The site on the TnpV protein of Thomasclavelia ramosa posed a problem of mixed chemistry. Aromatic and aliphatic side chains lay among charged ones, across helices, strands and loops, and a 90-residue minibinder had to accommodate them all, chiefly with its second and third helices.

Target sequence: MQRFITDERTGIQYELIGDYYYPCLTIEEPPTLSKYGRMRERYLREHREILYFNLLTSGKLYEHLVDIDTSACNMAEYLIKKKAIRQV

Starting binder sequence: SLRREYERLRDIFRRRGRVTVRQLVRLAAAVWLYYKRRMWQAKRRGDREELIRLSFELVRAMRAFARAIENGRDPEDVREFLRIVEEALQ

Structure prediction before any mutation:
């Protein structure tokens, strides 16, 4: 019996554990996001539904949101430091 | 929430007799998130029976969604998907 099989209709993978096939066993902890990451997710969910679903079901959503959140946080911090240096 | 997204699609379907791909996909995403979050919680508390049950419920819901898409959002397939989501909310 094969270790992994895929339902061609849904694309859902099953893993053989013991004597039985189990679906969708990879589970990741949702990341902590700042307001920037939460805003990006809301935008995708409300205005880019197909893209959101594809990112979600392929396991790429969280890394995308973290990348956006980190980049936005770094830019905000840089601008604050630049302003503070100028005022000294 | 899943309930809000379910009611949104249900109301559209009741009012117009049909749904768009974007509308259907929006509910499917909410269903996927709903089950994945519950599965993550079950894994954390070591509840293997719940984890297995949730995974099969997710598959059942996703197969109903896939059938609706494959059949061009045929009303009977959309209705079946909505019924499965309603069961998850009870």
């Amino acid at each position: 019996m094969q270790r992994f099989i895929t339902d061609e209709r849904t694309g859902i993978q099953y893993e053989l554990i013991g004597d039985y096939y189990y679906p969708c066993l990879t589970i990741e902890e949702p990341p902590t996001l700042s307001k920037y990451g939460r805003m990006r997710e809301r935008y995708l969910r409300e205005h880019r539904e197909i893209l959101y679903f594809n990112l979600l079901t392929s396991g790429k959503l969280y890394e995308h949101l973290v990348d956006i959140d980190t980049s936005a946080c770094n830019m905000a911090e840089y601008l604050i430091k630049k302003k503070a240096i100028r005022q000294v | 929430s899943l309930r809000r997204e379910y009611e949104r699609l249900r109301d559209i379907f009741r009012r117009r007799g049909r749904v768009t791909v974007r509308q259907l996909v929006r509910l499917a995403a909410a269903v996927w998130l709903y089950y994945k979050r519950r599965m993550w919680q079950a894994k954390r508390r070591g509840d293997r029976e719940e984890l297995i049950r949730l995974s099969f419920e997710l598959v059942r819901a996703m197969r109903a969604f896939a059938r609706a898409i494959e059949n061009g959002r045929d009303p009977e397939d959309v209705r079946e998907f909505l019924r499965i989501v309603e069961e998850a909310l009870q």

All structures and binding outcomes here were computed by structure prediction, and none was measured. Each variant was built on and compared with the template, meaning the best design up to that point.

## Variant 1: A28D

Binder A28, in helix 2, packed against target F53. With A28D, predicted affinity fell far below that of the template. No reliable pose emerged, so the new contacts were unknown. Burying a carboxylate against an aromatic ring probably cost hydration without supplying a polar partner.

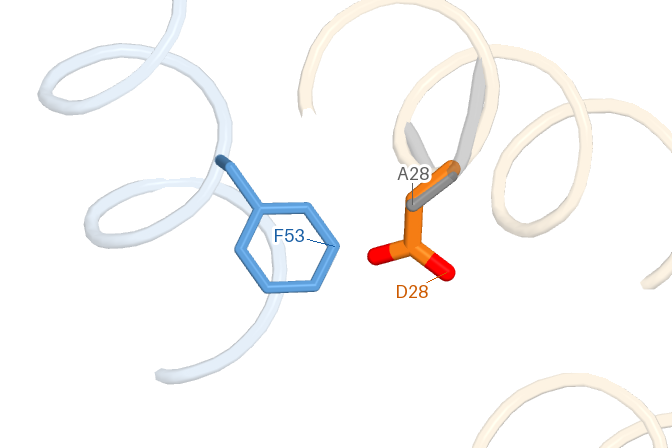
A28D, overlaid on the template's pose near target F53, with the old side chain gray, the new one orange and target residues blue. These views use one predicted model apiece and draw its polar contacts as dashes; only those that persist from model to model count as bonds in the text.

## Variant 2: L58I

Binder L58, in helix 3, had no consistent contact with the target. Predicted binding of the L58I variant was essentially unchanged, and the template was retained. The isoleucine only grazed target L25, so exchanging one hydrophobic isomer for another apparently altered little.

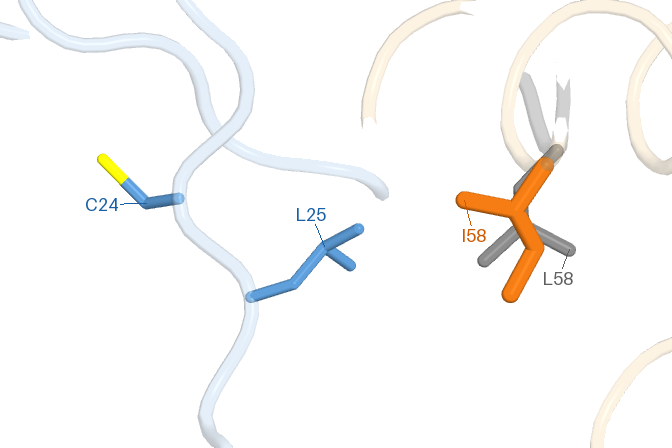
L58I beside target C24 and L25.

## Variant 3: L58I and V59L

L58I was paired with V59L, at a helix 3 valine that lay against target I12, Y14 and P23. Modelled binding deteriorated. L59 kept only target Y14, and I58 made no lasting contact. Binder W32 gained target I12, but binder F56 lost target P23 and binder R63 lost target T10. Since L58I alone had been neutral, the longer side chain at 59 was the likely cause, perhaps by crowding the target's strands.

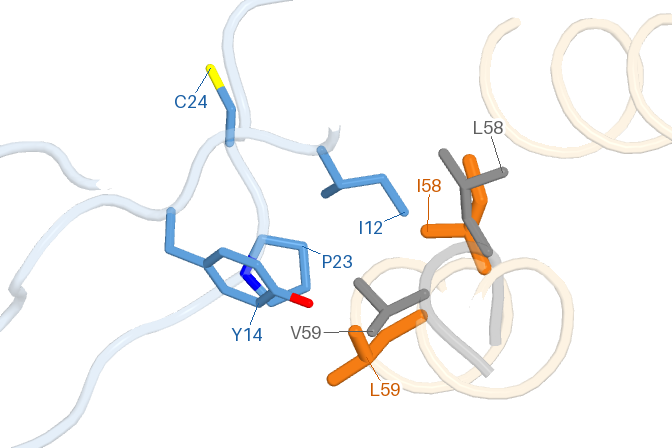
V59L and L58I with target I12, Y14, P23 and C24.

## Variant 4: V25T and A29S

Both changes added a hydroxyl to helix 2, where binder V25 touched target E49, I50 and F53, and binder A29 touched target Y52. Once they were introduced, the predicted interaction strengthened, and this variant became the template.

T25 kept target I50 and F53 but left E49, while S29 stayed on Y52. Binder R67 also no longer sat near the like charge of target R9. Small polar groups may have suited the partly charged surface of the target helix, but no new hydrogen bond appeared, and neither change could be credited separately.

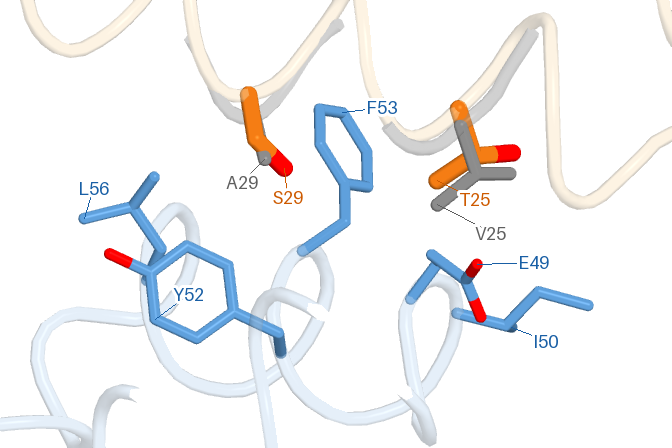
V25T and A29S facing target E49, I50, Y52, F53 and L56.

## Variant 5: R22A and R63E

Binder R22, in helix 2, touched target I50 and formed a salt bridge with target E49. Binder R63, in helix 3, formed another with target D7. With R22A and R63E together, predicted affinity was about level, and the template stood.

A22 still touched target E49, E63 placed a negative charge near target D7, and binder F56 lost target Y20. Both bridges seemed dispensable, possibly because water competes effectively for exposed charges.

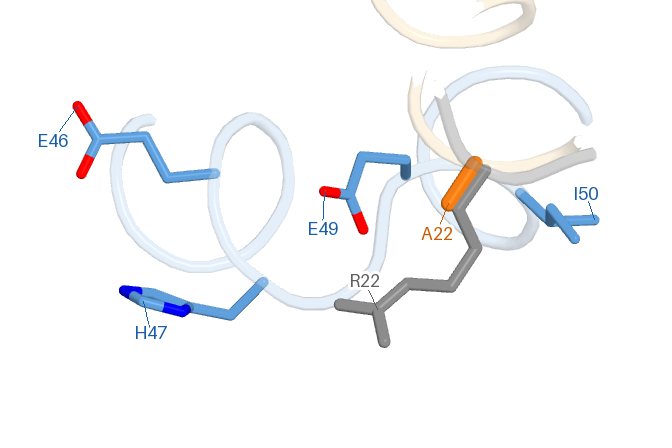
R22A near target E46, H47, E49 and I50.

## Variant 6: R22E and A28L

R22E reversed the charge that paired with target E49, and A28L enlarged the binder side chain resting on target F53. The combination was predicted to disfavor complex formation. E22 still touched target E49 and I50 without the bridge, and L28 still met F53, but binder F65 lost that ring. Leucine may have displaced it, although this variant could not separate crowding from charge reversal.

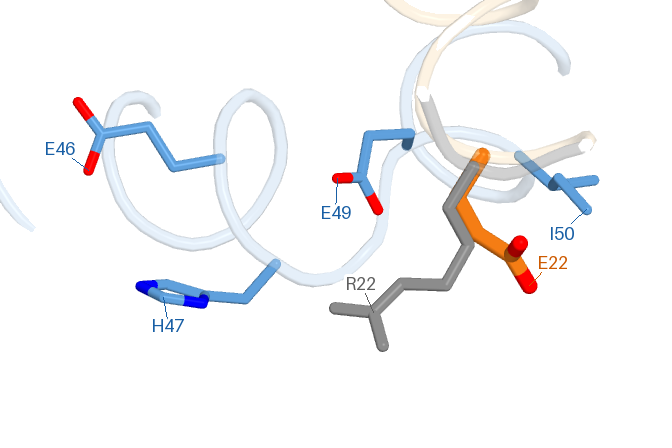
R22E with target E46, H47, E49 and I50.

## Variant 7: S29T

S29T added a methyl group to the binder serine lying against target Y52. Relative to the template, computed affinity was sharply lowered. T29 still touched Y52, while binder F56 lost target Y20. These contacts hardly explained so large a drop, but a branched side chain may have fitted poorly where the helices met.

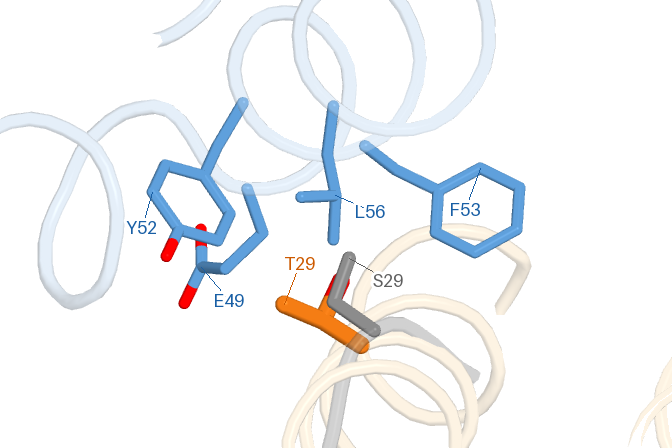
S29T among target E49, Y52, F53 and L56.

## Variant 8: I52L

Binder I52, in helix 3, rested on Y22 in a target strand. In the prediction, the I52L variant bound less well. Leucine reached the same tyrosine, so the contacts gave no explanation. The shape of isoleucine may simply have matched the ring better.

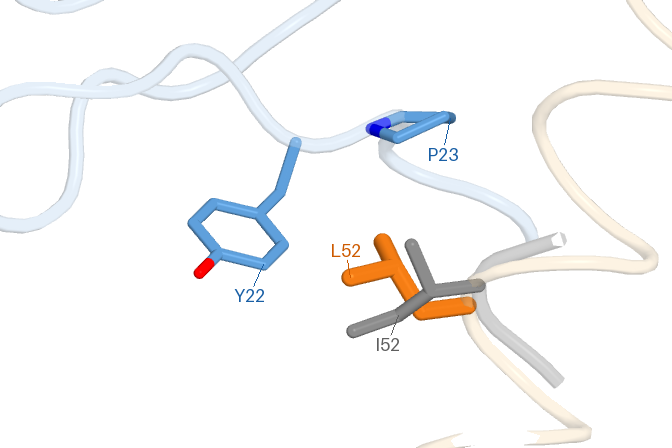
I52L next to target Y22 and P23.

## Variant 9: A66G and R67K

In helix 3, binder A66 leaned on target R9, and binder R67 only brushed it. With A66G and R67K, modelled binding held steady and the template was kept. Neither new residue contacted the target consistently, and binder E70 no longer packed against target R9. Packing on this loop arginine therefore seemed to contribute little.

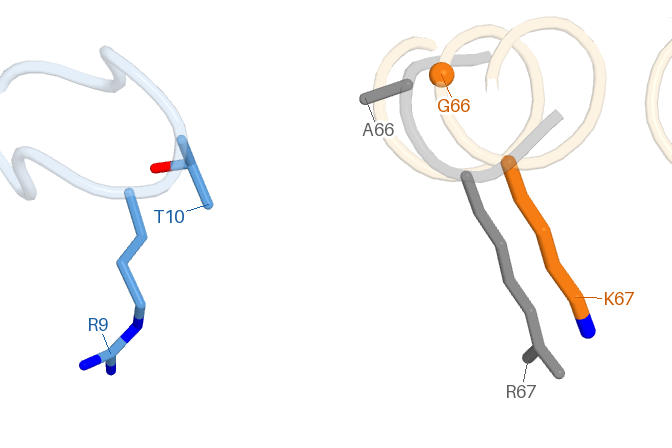
A66G and R67K near target R9 and T10.

## Variant 10: K36Q

Binder K36, in helix 2, hydrogen-bonded to the backbone of target C24 and T26. After K36Q, the interaction was predicted to strengthen, and the variant became the new template.

Q36 bonded to the backbone of target T26 and E28. Lysine can only donate hydrogen bonds, whereas a neutral amide can also accept them and is cheaper to bury, which may have suited this loop. The gain came even though binder K43 left target I27 and binder R63 approached the like charge of target R9.

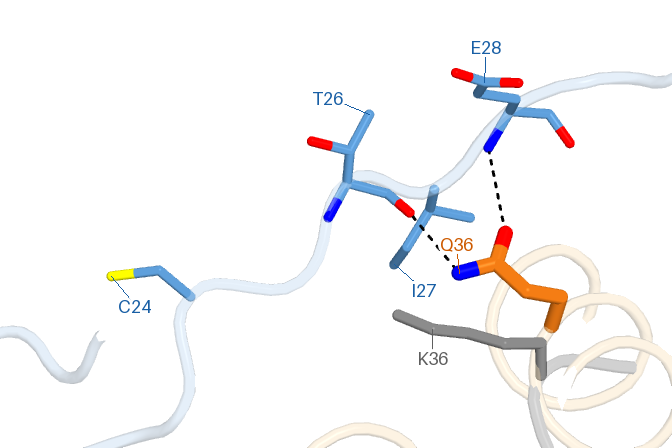
K36Q alongside target C24, T26, I27 and E28.

## Variant 11: S29L

S29L placed a large hydrophobic residue where the binder's serine met target Y52. Predicted affinity was severely compromised. L29 touched both target Y52 and F53, and binder L58 gained target L25, but binder R22 lost its packing on target E49 and binder L33 left Y52. Together with S29T, this suggested that position 29 had little room for anything larger than serine.

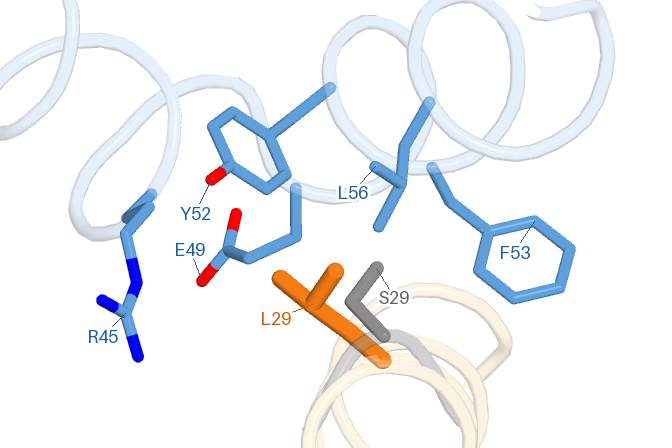
S29L with target R45, E49, Y52, F53 and L56.

## Variant 12: F56L

Binder F56, in helix 3, spanned target Y20, Y22 and P23. F56L was expected to disfavor the complex. The leucine retained only the proline, probably because it lacked the broad aromatic face needed to reach both tyrosines.

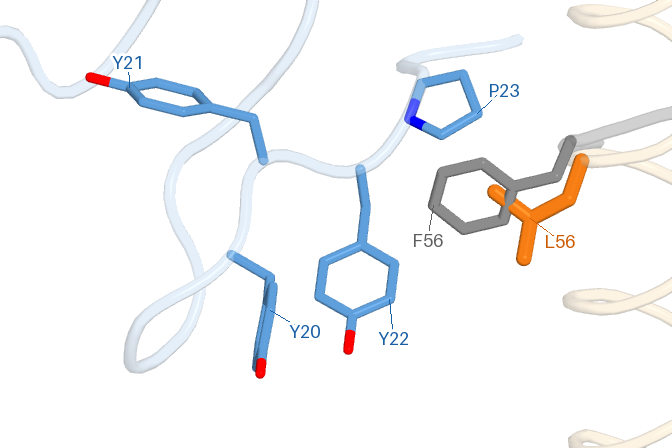
F56L against target Y20, Y21, Y22 and P23.

## Variant 13: R22E

R22E was made alone, at the binder arginine that packed and paired with target E49. Predicted affinity was neither raised nor lowered appreciably, and the template remained. E22 kept the packing without the salt bridge. This pointed to A28L as the more likely liability in variant 6, although the template had since changed.

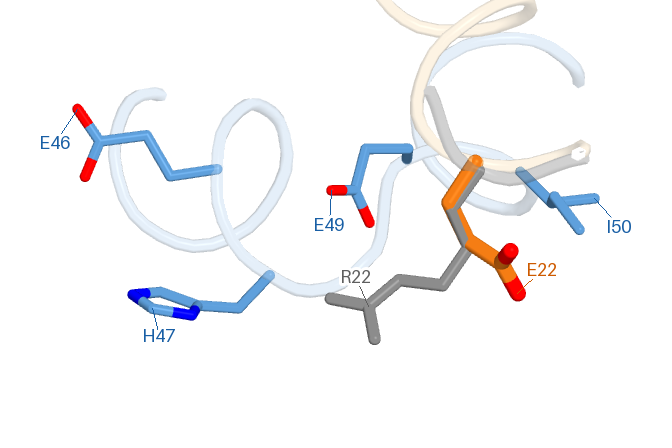
R22E alone, near target E46, H47, E49 and I50.

## Variant 14: V59A

V59A shortened the binder valine that sat on target I12 and P23. Computed binding improved, and this variant became the template. A59 only skimmed target I12, Y14 and P23, but binder L58 now packed on target L25 and binder M62 on target I12. The smaller residue probably let its neighbors settle closer, consistent with the loss seen when leucine occupied this position.

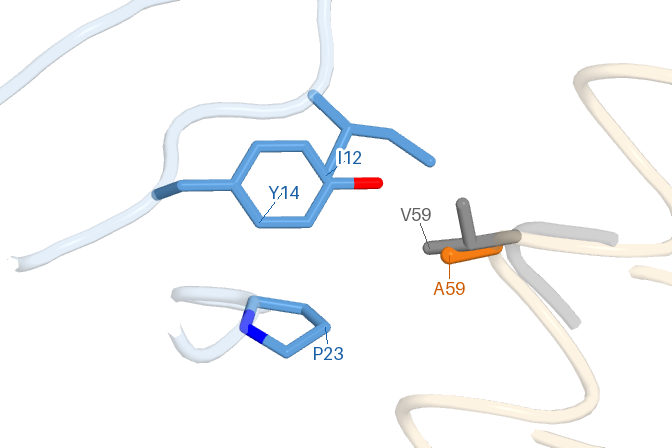
V59A facing target I12, Y14 and P23.

## Variant 15: L58Y

Binder L58, now resting on target L25, was replaced by tyrosine. Modelled binding deteriorated greatly. Y58 lay on target I12 and P23 instead. Binder R26 gained target E49, while binder L33 lost target Y52 and binder L51 lost target I27. Isoleucine had been tolerated earlier, so the bulky phenol probably forced the interface to shift.

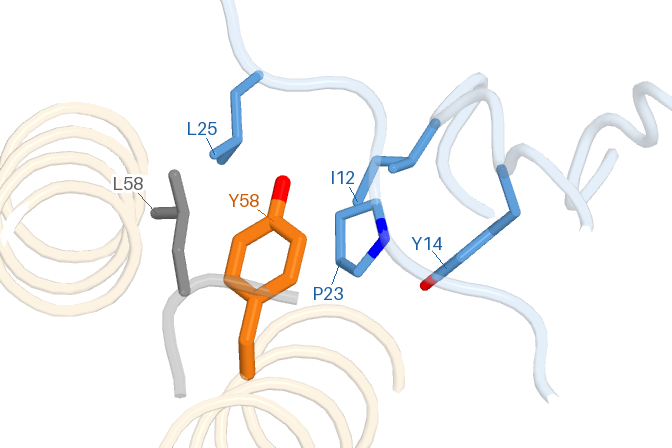
L58Y among target I12, Y14, P23 and L25.

## Variant 16: W32Y and A68I

Binder W32, in helix 2, reached from target loop residue L25 to target helix residues L56 and T57. Binder A68, in helix 3, had no regular target contact. With W32Y and A68I introduced, the predicted interaction weakened.

Y32 kept target L56 and T57 but lost L25, I68 remained off the target, and binder A59 packed on target P23. The smaller ring was a plausible cause, though an effect of I68 on the binder's fold could not be excluded.

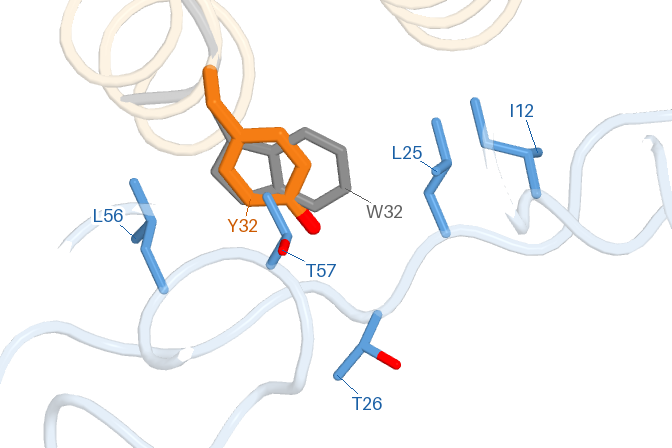
W32Y with target I12, L25, T26, L56 and T57.

## Variant 17: A28I and L33R

In helix 2, binder A28 touched target F53, and binder L33 covered target Y52 and L56. With A28I and L33R, predicted affinity was essentially unaltered, and the template was retained.

I28 stayed on target F53, while binder V21 lost target I50. R33 preserved the leucine's contacts and hydrogen-bonded to target Y52, but approached the positive charge of target R45. Gains and losses may have cancelled. Position 28 evidently could hold a larger hydrophobic residue, at least in this pairing.

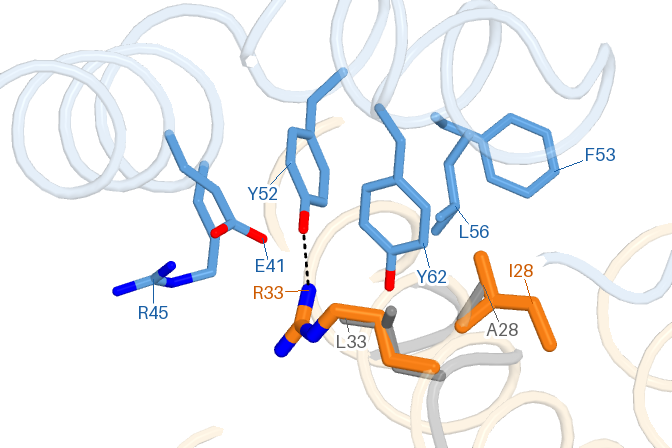
L33R and A28I near target R45, Y52, F53 and L56.

## Variant 18: R63V

Binder R63 formed a salt bridge with target D7 and lay against target T10. R63V was predicted to leave complex formation largely unaffected and was not adopted. Valine kept the T10 contact without the bridge, again suggesting that this charge pair added little.

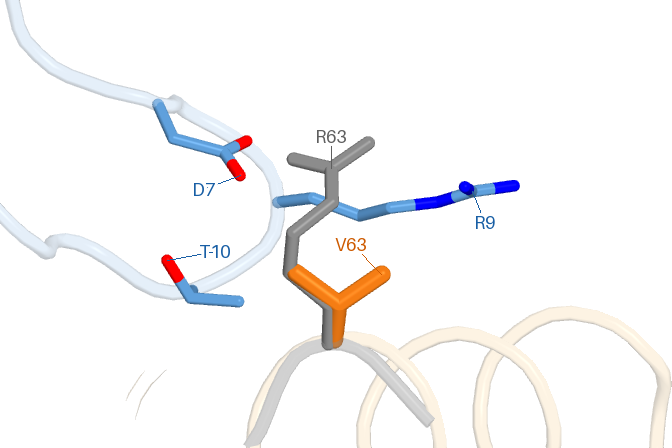
R63V beside target D7, R9 and T10.

## The resulting design

The best design was variant 14, which carried V25T, A29S, K36Q and V59A. It was predicted to bind far better than the starting binder, with a confidently modelled interface.

Final binder sequence: SLRREYERLRDIFRRRGRVTVRQLTRLASAVWLYYQRRMWQAKRRGDREELIRLSFELARAMRAFARAIENGRDPEDVREFLRIVEEALQ

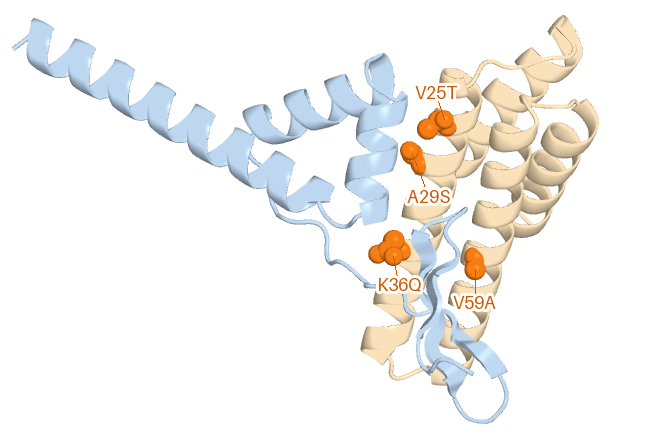
The final complex, with the target pale blue, the binder pale orange and side chains that differ from the start as orange spheres.

## What the predictions favored

Against the target helix bearing I50, Y52 and F53, the predictions favored compact binder residues: threonine at 25 and serine at 29, adopted as a pair, and alanine at 28. Threonine or leucine at 29 and aspartate at 28 were strongly disfavored. Larger hydrophobic residues at 28 gave mixed results in paired changes and no gain.

Along the target's strands, the preferred binder residues were isoleucine at 52 on target Y22, phenylalanine at 56 across target Y20, Y22 and P23, and alanine at 59, where extra bulk was best avoided. Binder position 58, by target L25, suited an aliphatic residue rather than tyrosine. The target loop favored glutamine at binder 36 for backbone hydrogen bonds, and probably tryptophan at binder 32 to link target L25 with L56 and T57.

The salt bridges from binder positions 22 and 63 could be removed at little predicted cost. Overall, the models favored close shape matching and neutral hydrogen bonding, with large side chains reserved for the positions that had room for them.